Reshaping a minibinder against a Polaribacter enzyme

The target is phosphoribosylaminoimidazole carboxylase from Polaribacter, possibly just one domain of it: MSFNTDLNNPSLINAQTPGGFAELPGGIKGILLFNKNGFDNGFVAFDRLCPQNKCVTPMTFKNRLLKCVCHESTYSVDFGGAPQTDGFECPAIEYRVTKNGSSIRISNF

The starting design is a minibinder of 88 residues: MKELTSPDGKKFLVDLEGLKKLGLEEPVTITYFKSSNGKTYLRLKAEDGSIVLLEVAKDGNVLDVGKPVSKDYLEFYNINNIKVKEIN

The predicted pose of the binder on its target:
Amino acid sequence: MSFNTDLNNPSLINAQTPGGFAELPGGIKGILLFNKNGFDNGFVAFDRLCPQNKCVTPMTFKNRLLKCVCHESTYSVDFGGAPQTDGFECPAIEYRVTKNGSSIRISNF
Amino acid sequence: MKELTSPDGKKFLVDLEGLKKLGLEEPVTITYFKSSNGKTYLRLKAEDGSIVLLEVAKDGNVLDVGKPVSKDYLEFYNINNIKVKEIN
Repeated sequence: MSFNTDLNNPSLINAQTPGGFAELPGGIKGILLFNKNGFDNGFVAFDRLCPQNKCVTPMTFKNRLLKCVCHESTYSVDFGGAPQTDGFECPAIEYRVTKNGSSIRISNF
Repeated sequence: MKELTSPDGKKFLVDLEGLKKLGLEEPVTITYFKSSNGKTYLRLKAEDGSIVLLEVAKDGNVLDVGKPVSKDYLEFYNINNIKVKEIN
């Protein structure tokens, strides 16, 4: 998978600031792009697919956590999608983010 | 340092004094996660059920520490000189 966009795109306006994010098309259930610190390599991207079985609803995002509404499990975008909820062992699917100026490429390699 | 073994048999030496200085409980369980970017993340669980997440560099330096205080909120810590070493 490869998805290209630009920070100047209006859909990414909230991802231009640290702590901001954008929900983008692509991946299995959509892509969450999160601005961790506003500098080079400070962007992270995750699929909104719940990594556990039997949930088709894209995960919601609040306070730096992805949340599966089916399982009530949460996944930290600061810790590689690791489930912070005990009893869940699969991390959220992380994508590579490459930034060159305002150009953003999101890929699985 | 305390030795912990993940469910898949990987062993880690965890800096108990460093965690104690942050006010964190002694861990009894460790789970590790590798991202698609090759980074290592750890989940530590103490006997009281409290959980801590760590980001660990290849050299064993702990780069970030977060403690879930609810399902919707993760508290971050100012860290200094904490090590976790994968062994074997």

The site centers on a target loop running from Asp78 to Glu89, which offers an aromatic ring at Phe79, backbone groups for hydrogen bonding, and negative charges at Asp86 and Glu89. The binder meets it mostly with side chains on its strands. Binder Tyr41, Leu53, Glu55, Asp64, Leu74 and Phe76 gather around Phe79, binder Phe33 lies against target Ala82, Pro83 and Glu89, and binder Arg43 and Lys45 form salt bridges with target Glu89 and Asp86, respectively.

All the structures and outcomes here come from computation, and none has been measured in a laboratory. Each mutant carries two substitutions in the binder and is compared with the template, the best design up to that point.

The first mutant combines Tyr41Ser and Glu55Gln, and is predicted to be harmless. Binder Tyr41 rests against target Phe79 and Gly80, while the smaller serine still touches Phe79 and hydrogen bonds to the backbone of both. Gln55 keeps the glutamate's contact with Phe79 and adds a hydrogen bond to the backbone of target Asp78. The polar contacts may make up for the missing ring, but with no gain the template stays.

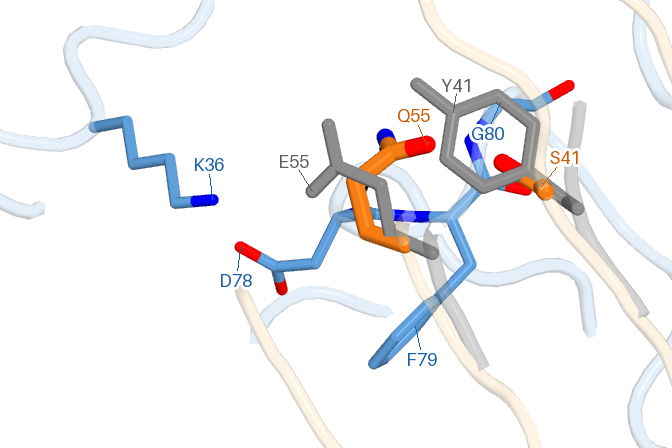
Tyr41Ser and Glu55Gln near target Lys36, Asp78, Phe79 and Gly80, with old side chains in gray, new ones in orange and target residues in blue. The close-ups each come from a single predicted structure, whose polar contacts are dashed; the description keeps to bonds found in a majority of the models.

Arg43Val with Leu53Val has a strongly negative predicted effect, and the binder can no longer be placed with confidence. In the template, Arg43 pairs with target Glu89 and hydrogen bonds to the backbone of Pro83 and Phe88, while binder Leu53 lies against target Phe79 and Gln84. Valine has neither the charge of the first nor the reach of the second, so either loss could matter.

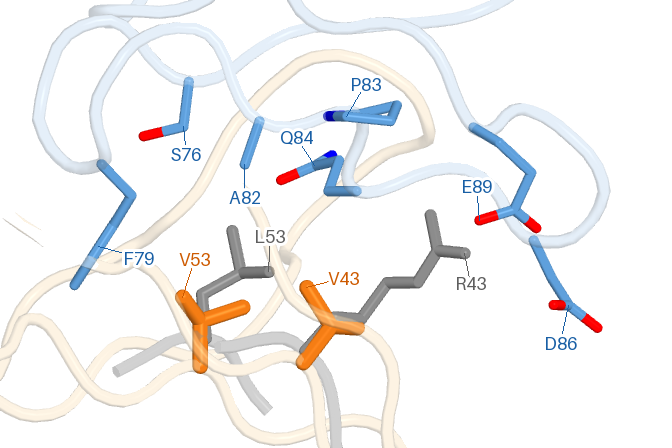
Arg43Val and Leu53Val laid onto the template's pose, near target Phe79, Pro83, Gln84 and Glu89.

Ser36Asn and Leu54Met leave the score about where it is. In its binder loop, Asn36 repeats the serine's hydrogen bond to the backbone of target Glu94 and adds one from its own backbone to target Arg96. Methionine at 54, like leucine, only grazes target Phe79. Small gains and losses elsewhere seem to cancel.

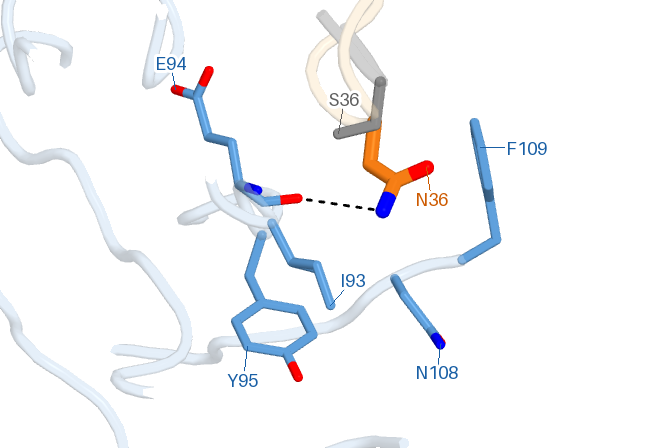
Ser36Asn beside target Ile93, Glu94 and Tyr95.

Phe33His plus Val65Thr is computed to be highly unfavorable, with no reliable docked structure. Binder Phe33 covers target Ala82, Pro83 and Glu89, and a smaller, more polar ring may suit this partly hydrophobic patch poorly. Binder Val65 hardly reaches target Phe79, though a threonine there could affect the binder's own strand.

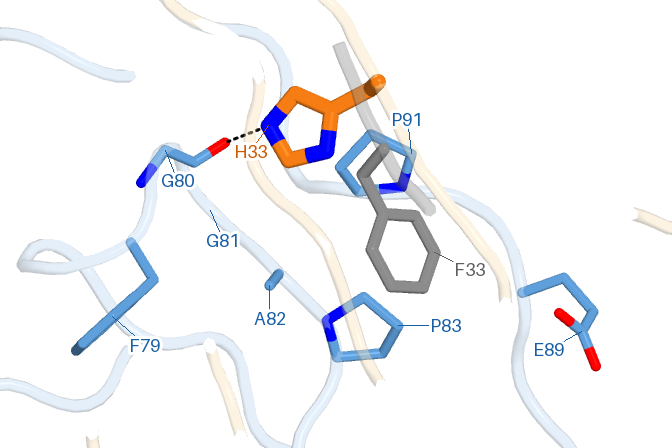
Phe33His near target Ala82, Pro83, Glu89 and Pro91.

The mutant with Arg43Thr and Gly66Val is predicted to bind far more weakly, and its position on the target is uncertain. Threonine is neutral and probably too short to replace the arginine's bonds to target Glu89 and the nearby backbone. Binder Gly66 sits at the fringe of target Phe79, where a branched side chain might also crowd its neighbors.

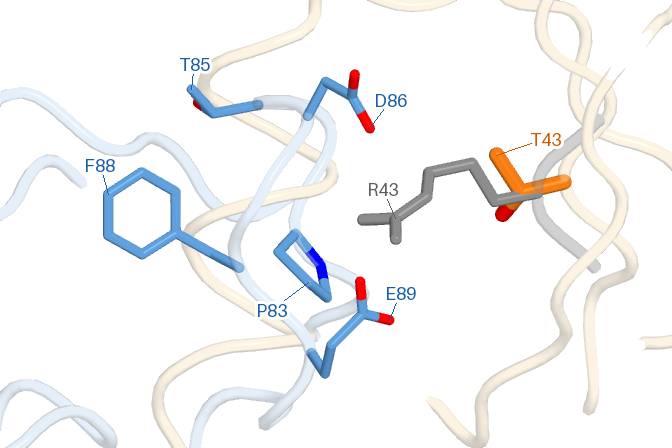
Arg43Thr laid onto the template's pose, near target Pro83, Phe88 and Glu89.

Asn37Gly together with Phe76Leu is much inferior by the score. Binder Asn37 only brushes target Glu94, Tyr95 and Arg96, whereas binder Phe76 lies against target Asp78 and Phe79. Neither replacement keeps a steady contact, and binder Pro68 and Lys71 also let go of target Gln84. Losing the ring beside Phe79 is a plausible cause, though glycine may loosen its loop too.

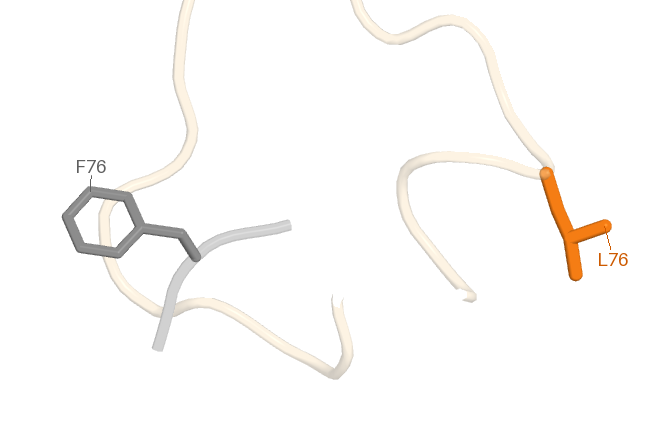
Phe76Leu with the old binder laid onto the new pose, where no target residue is close enough to be drawn.

Leu53Asn and Pro68Asn are predicted to be very harmful, leaving no trustworthy binding mode. Both original residues rest against target Gln84, and Leu53 also meets target Phe79. Two polar amides in place of hydrocarbon probably make a poorer surface for this part of the loop.

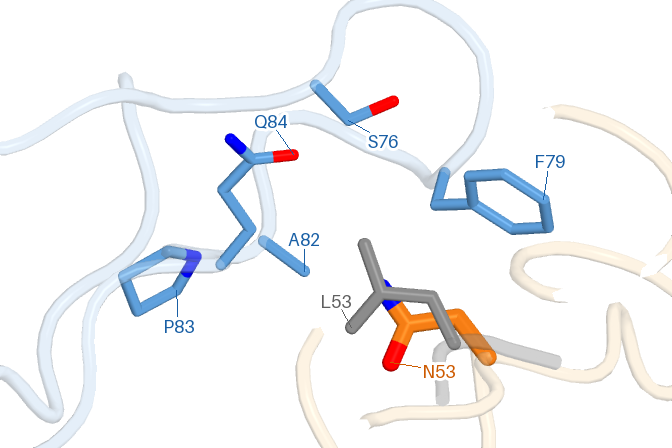
Leu53Asn laid onto the template's pose, near target Phe79, Ala82 and Gln84.

For Lys39Tyr with Lys45Arg, the predicted effect is positive. Arg45 keeps the lysine's salt bridge to target Asp86, though not its packing, and binder position 39 has no steady target contact as either residue. Elsewhere, binder Ser35 gains a hydrogen bond to target Glu94, Leu53 reaches target Ala82, and Glu55 pairs with target Lys36, while Lys71 loses a backbone bond to target Gln84. The contacts do not reveal which substitution is responsible. Both go forward in the new template.

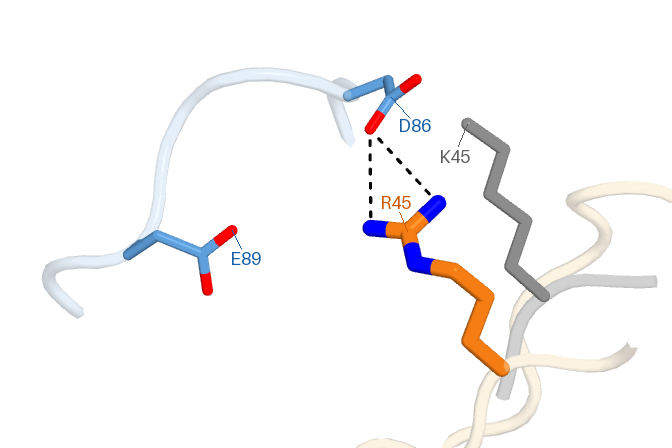
Lys45Arg near target Asp86 and Glu89.

The pair Arg43His and Leu74Phe is predicted to bind much more weakly. His43 hydrogen bonds to the backbone of target Pro83 and touches Asp86, but the arginine's salt bridge to Glu89 is gone. Binder Phe74 keeps the leucine's contacts with target Phe79 and Gln84 and extends to Leu65 and Ser76. The wider contact either fails to offset the lost charge or carries a cost of its own.

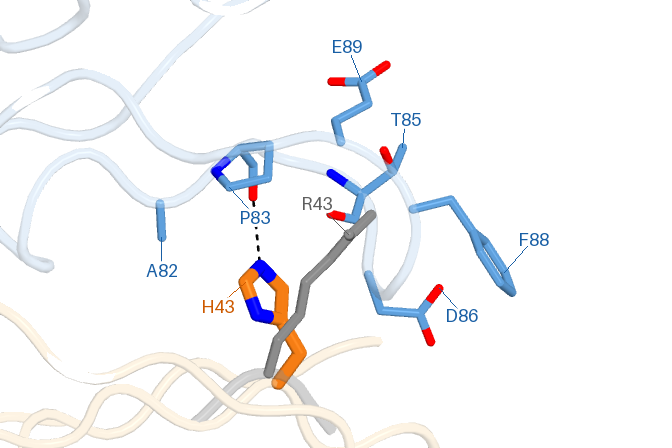
Arg43His near target Pro83, Asp86, Phe88 and Glu89.

Leu53Ala with Ser70Lys is computed to be strongly unfavorable, and no dependable complex emerges. Binder Leu53 now spans target Phe79 and Ala82, so trimming it to a methyl group would be expected to leave a gap. Binder Ser70 makes only slight contact with target Gln84, and a long, charged lysine there may add to the trouble.

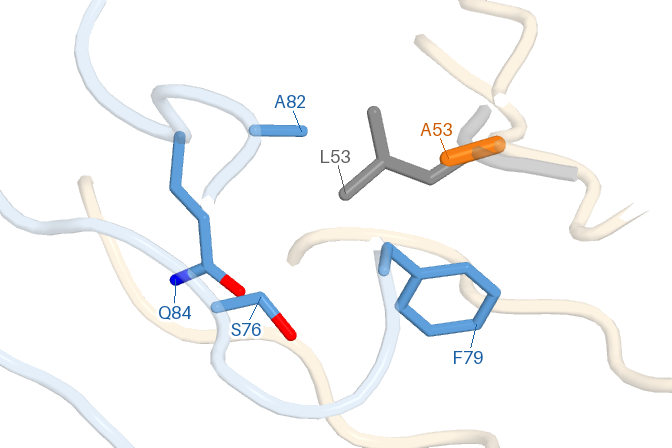
Leu53Ala laid onto the template's pose, near target Phe79, Ala82 and Gln84.

Tyr41Trp and Arg45Leu have a large negative predicted effect, with the docking left unresolved. Tryptophan may be too bulky for the tyrosine's place against target Phe79 and Gly80. Leucine, meanwhile, cannot form the salt bridge to target Asp86 that both lysine and arginine provide.

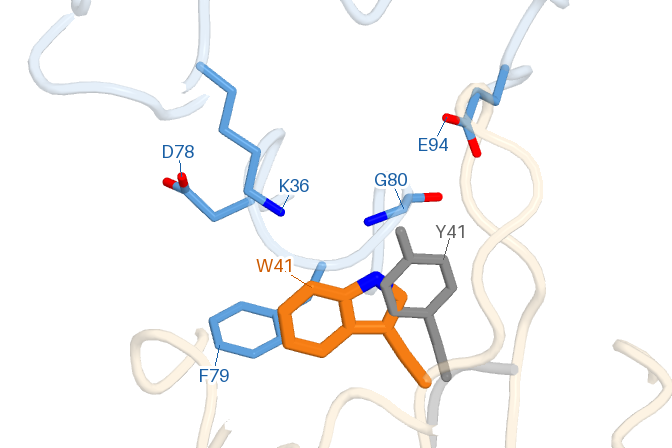
Tyr41Trp laid onto the template's pose, near target Asp78, Phe79 and Gly80.

Leu54Val plus Lys71Glu is predicted to be neutral. Position 54 remains at the margin of target Phe79. In its binder loop, Lys71 sits close to the like charge of target Lys67, and glutamate turns that into a salt bridge. It keeps the backbone bond to target Thr74 and adds one to Gln84, but now lies near target Glu72, so one repulsion seems to be traded for another.

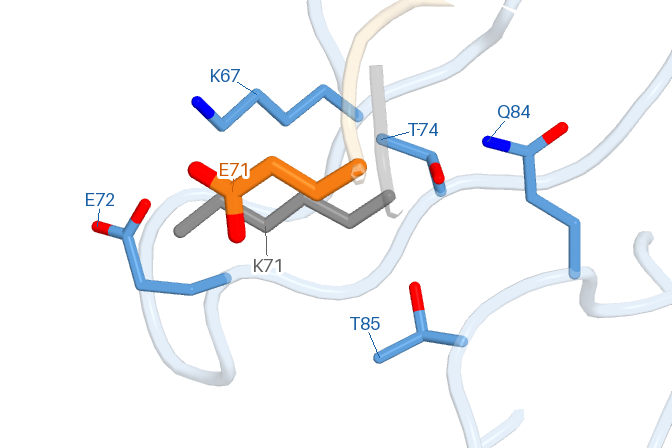
Lys71Glu among target Lys67, Glu72, Thr74 and Gln84.

The mutant carrying Arg45Lys and Lys71Asn is superior by the score. Position 45 returns to lysine and still pairs with target Asp86. Asn71 removes the positive charge near target Lys67 and hydrogen bonds to target Thr74, Thr85 and the backbone of Glu72, while its own backbone bonds to Thr74 and Gln84. A neutral amide plausibly suits a spot flanked by opposite charges, although neither substitution is tested alone. This becomes the template, with Tyr39 retained.

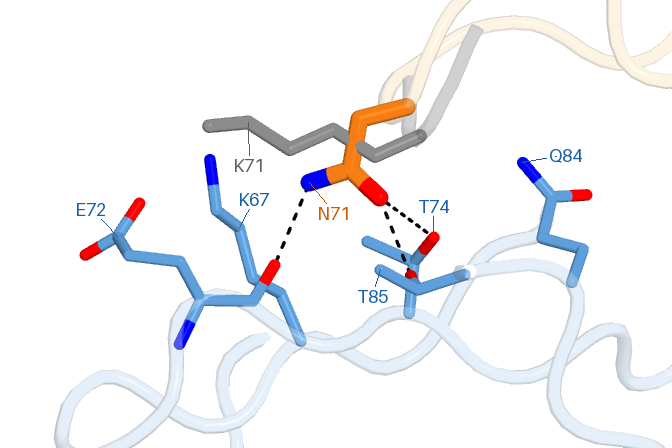
Lys71Asn among target Lys67, Glu72, Thr74, Gln84 and Thr85.

Ser36Ala and Phe76Tyr make little predicted difference, and the template is unchanged. Binder Ser36 only skims the target by now, while alanine touches target Arg96 and makes a backbone bond to Glu94. Binder Tyr76 preserves the ring's contact with target Asp78 and Phe79 and adds a hydrogen bond to Asp78. Keeping an aromatic ring here appears sufficient.

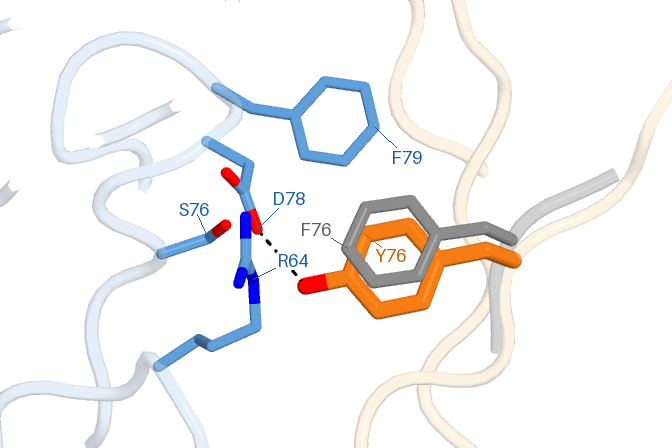
Phe76Tyr near target Arg64, Ser76, Asp78 and Phe79.

Tyr41Arg with Arg43Tyr is predicted to be severely harmful, and the binder finds no convincing position. The two residues trade places along their strand, putting a charge where a ring met target Phe79 and Gly80, and a ring where a charge met target Glu89. The composition is identical, which suggests that the placement of each group matters.

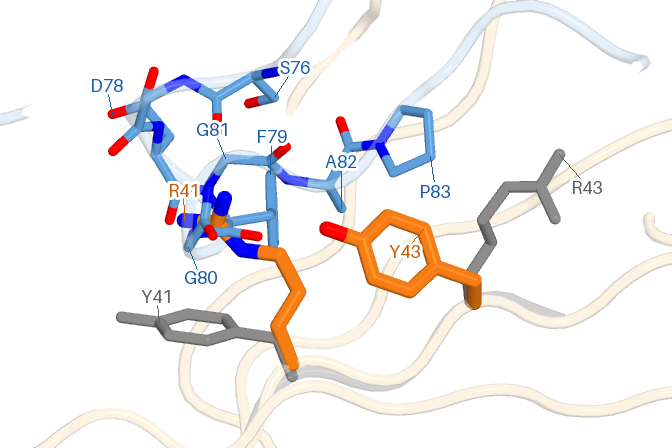
Arg43Tyr and Tyr41Arg laid onto the template's pose, near target Phe79, Gly80, Ala82 and Pro83.

With Ser36Tyr and Arg43Met, the design is predicted to bind more weakly. Binder Tyr36 makes fuller contact than the serine, lying against target Glu94 and Tyr95 and bonding to the backbone of Arg96. Met43 has no steady contact, giving up the arginine's hold on target Pro83 and Glu89. A long side chain without the charged tip seems not to be enough.

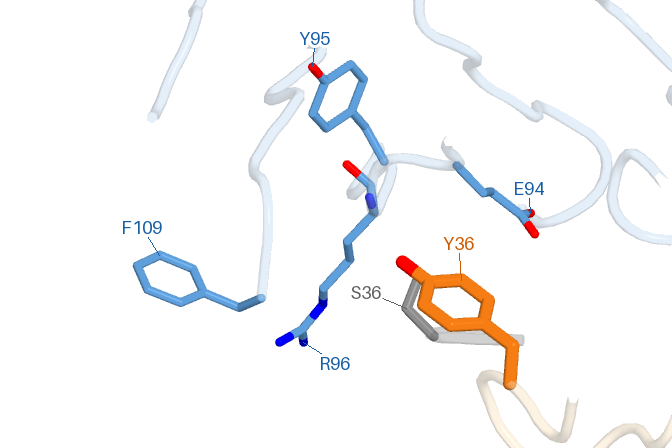
Ser36Tyr near target Glu94, Tyr95, Arg96 and Phe109.

Phe33Ile and Leu54Gln give a far inferior score and no credible placement. In this template, binder Phe33 lies across target Ala82, Pro83 and Pro91. Isoleucine is hydrophobic but lacks the flat face that stacks well on proline. Binder Leu54 has little contact with target Phe79, though a polar glutamine could disturb the binder's fold.

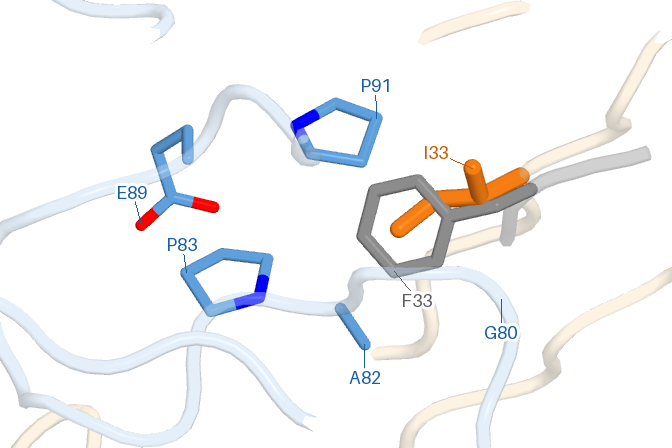
Phe33Ile laid onto the template's pose, near target Ala82, Pro83 and Pro91.

Combining Arg43Phe with Phe76Tyr is computed to be very unfavorable, and the model cannot settle on a complex. Tyr76 is tolerated beside target Asp78 and Phe79 in an earlier mutant of this same template, so suspicion falls on position 43. Phenylalanine can supply neither the salt bridge to target Glu89 nor the hydrogen bond to the backbone of Pro83.

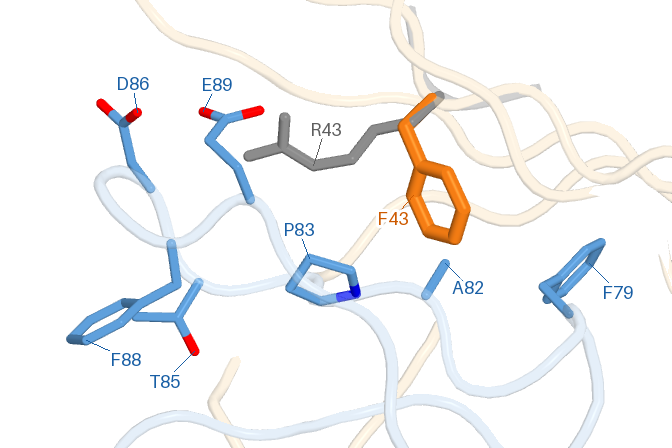
Arg43Phe laid onto the template's pose, near target Pro83, Phe88 and Glu89.

For Phe33Ala with Leu74Tyr, the predicted effect is sharply negative. Ala33 abandons target Ala82 and Pro83 and scarcely reaches Pro91. Binder Tyr74 keeps target Phe79, loses Gln84, and gains Leu65, Ser76 and Asp78, hydrogen bonding to the last two. As with phenylalanine at 74, added contacts accompany a loss at another position, so the larger ring cannot be judged separately.

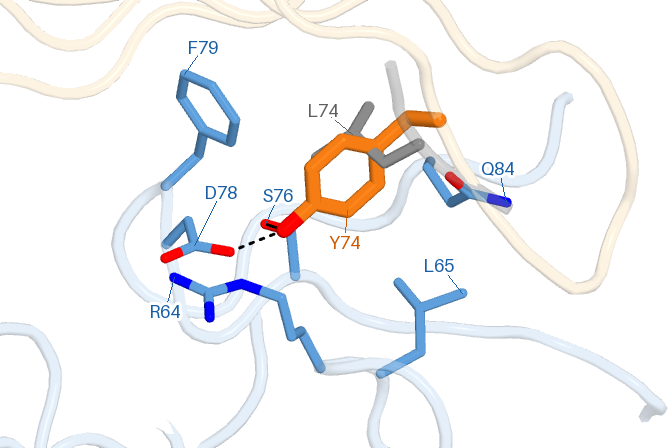
Leu74Tyr near target Leu65, Ser76, Asp78, Phe79 and Gln84.

The best design overall is the template from the Arg45Lys and Lys71Asn mutant: MKELTSPDGKKFLVDLEGLKKLGLEEPVTITYFKSSNGYTYLRLKAEDGSIVLLEVAKDGNVLDVGKPVSNDYLEFYNINNIKVKEIN

Because position 45 reverts, it differs from the start only by Lys39Tyr and Lys71Asn. It is nevertheless far superior by the score, and its interface is modelled with confidence.

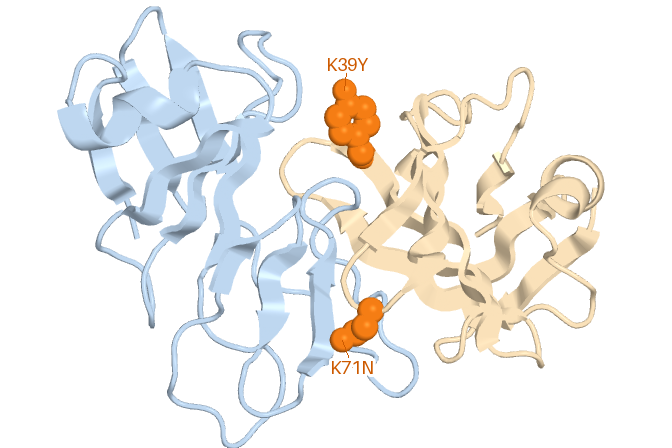
The final complex, with the target in pale blue, the binder in pale orange and the side chains that differ from the start as orange spheres.

What does this target want from a binder? Since the substitutions come in pairs, the answers are inferences. The predictions most consistently favor arginine at binder position 43, reaching target Glu89 and the loop backbone, as every mutant that replaces it falls behind. They also favor phenylalanine at binder 33 over target Ala82, Pro83 and Pro91, and a positive side chain at binder 45 facing target Asp86.

Around target Phe79, the predictions favor leucine at binder 53 and an aromatic ring at 76, with leucine the safest known choice at 74. Binder 41 works as tyrosine and tolerates serine alongside Gln55. At binder 71, between target Lys67 and Glu72, the favored side chain is a neutral hydrogen bonder such as asparagine. Tyr39 accompanies a gain without an evident role at the interface, and binder 36 and 54 accept conservative changes.

The predictions argue against removing the charges at binder 43 and 45, shrinking Leu53 or making it polar, giving up the phenyl ring at 33 or 76, and placing tryptophan or arginine at 41. Extra contacts at the rim of the site do not make up for such central losses in any of these models.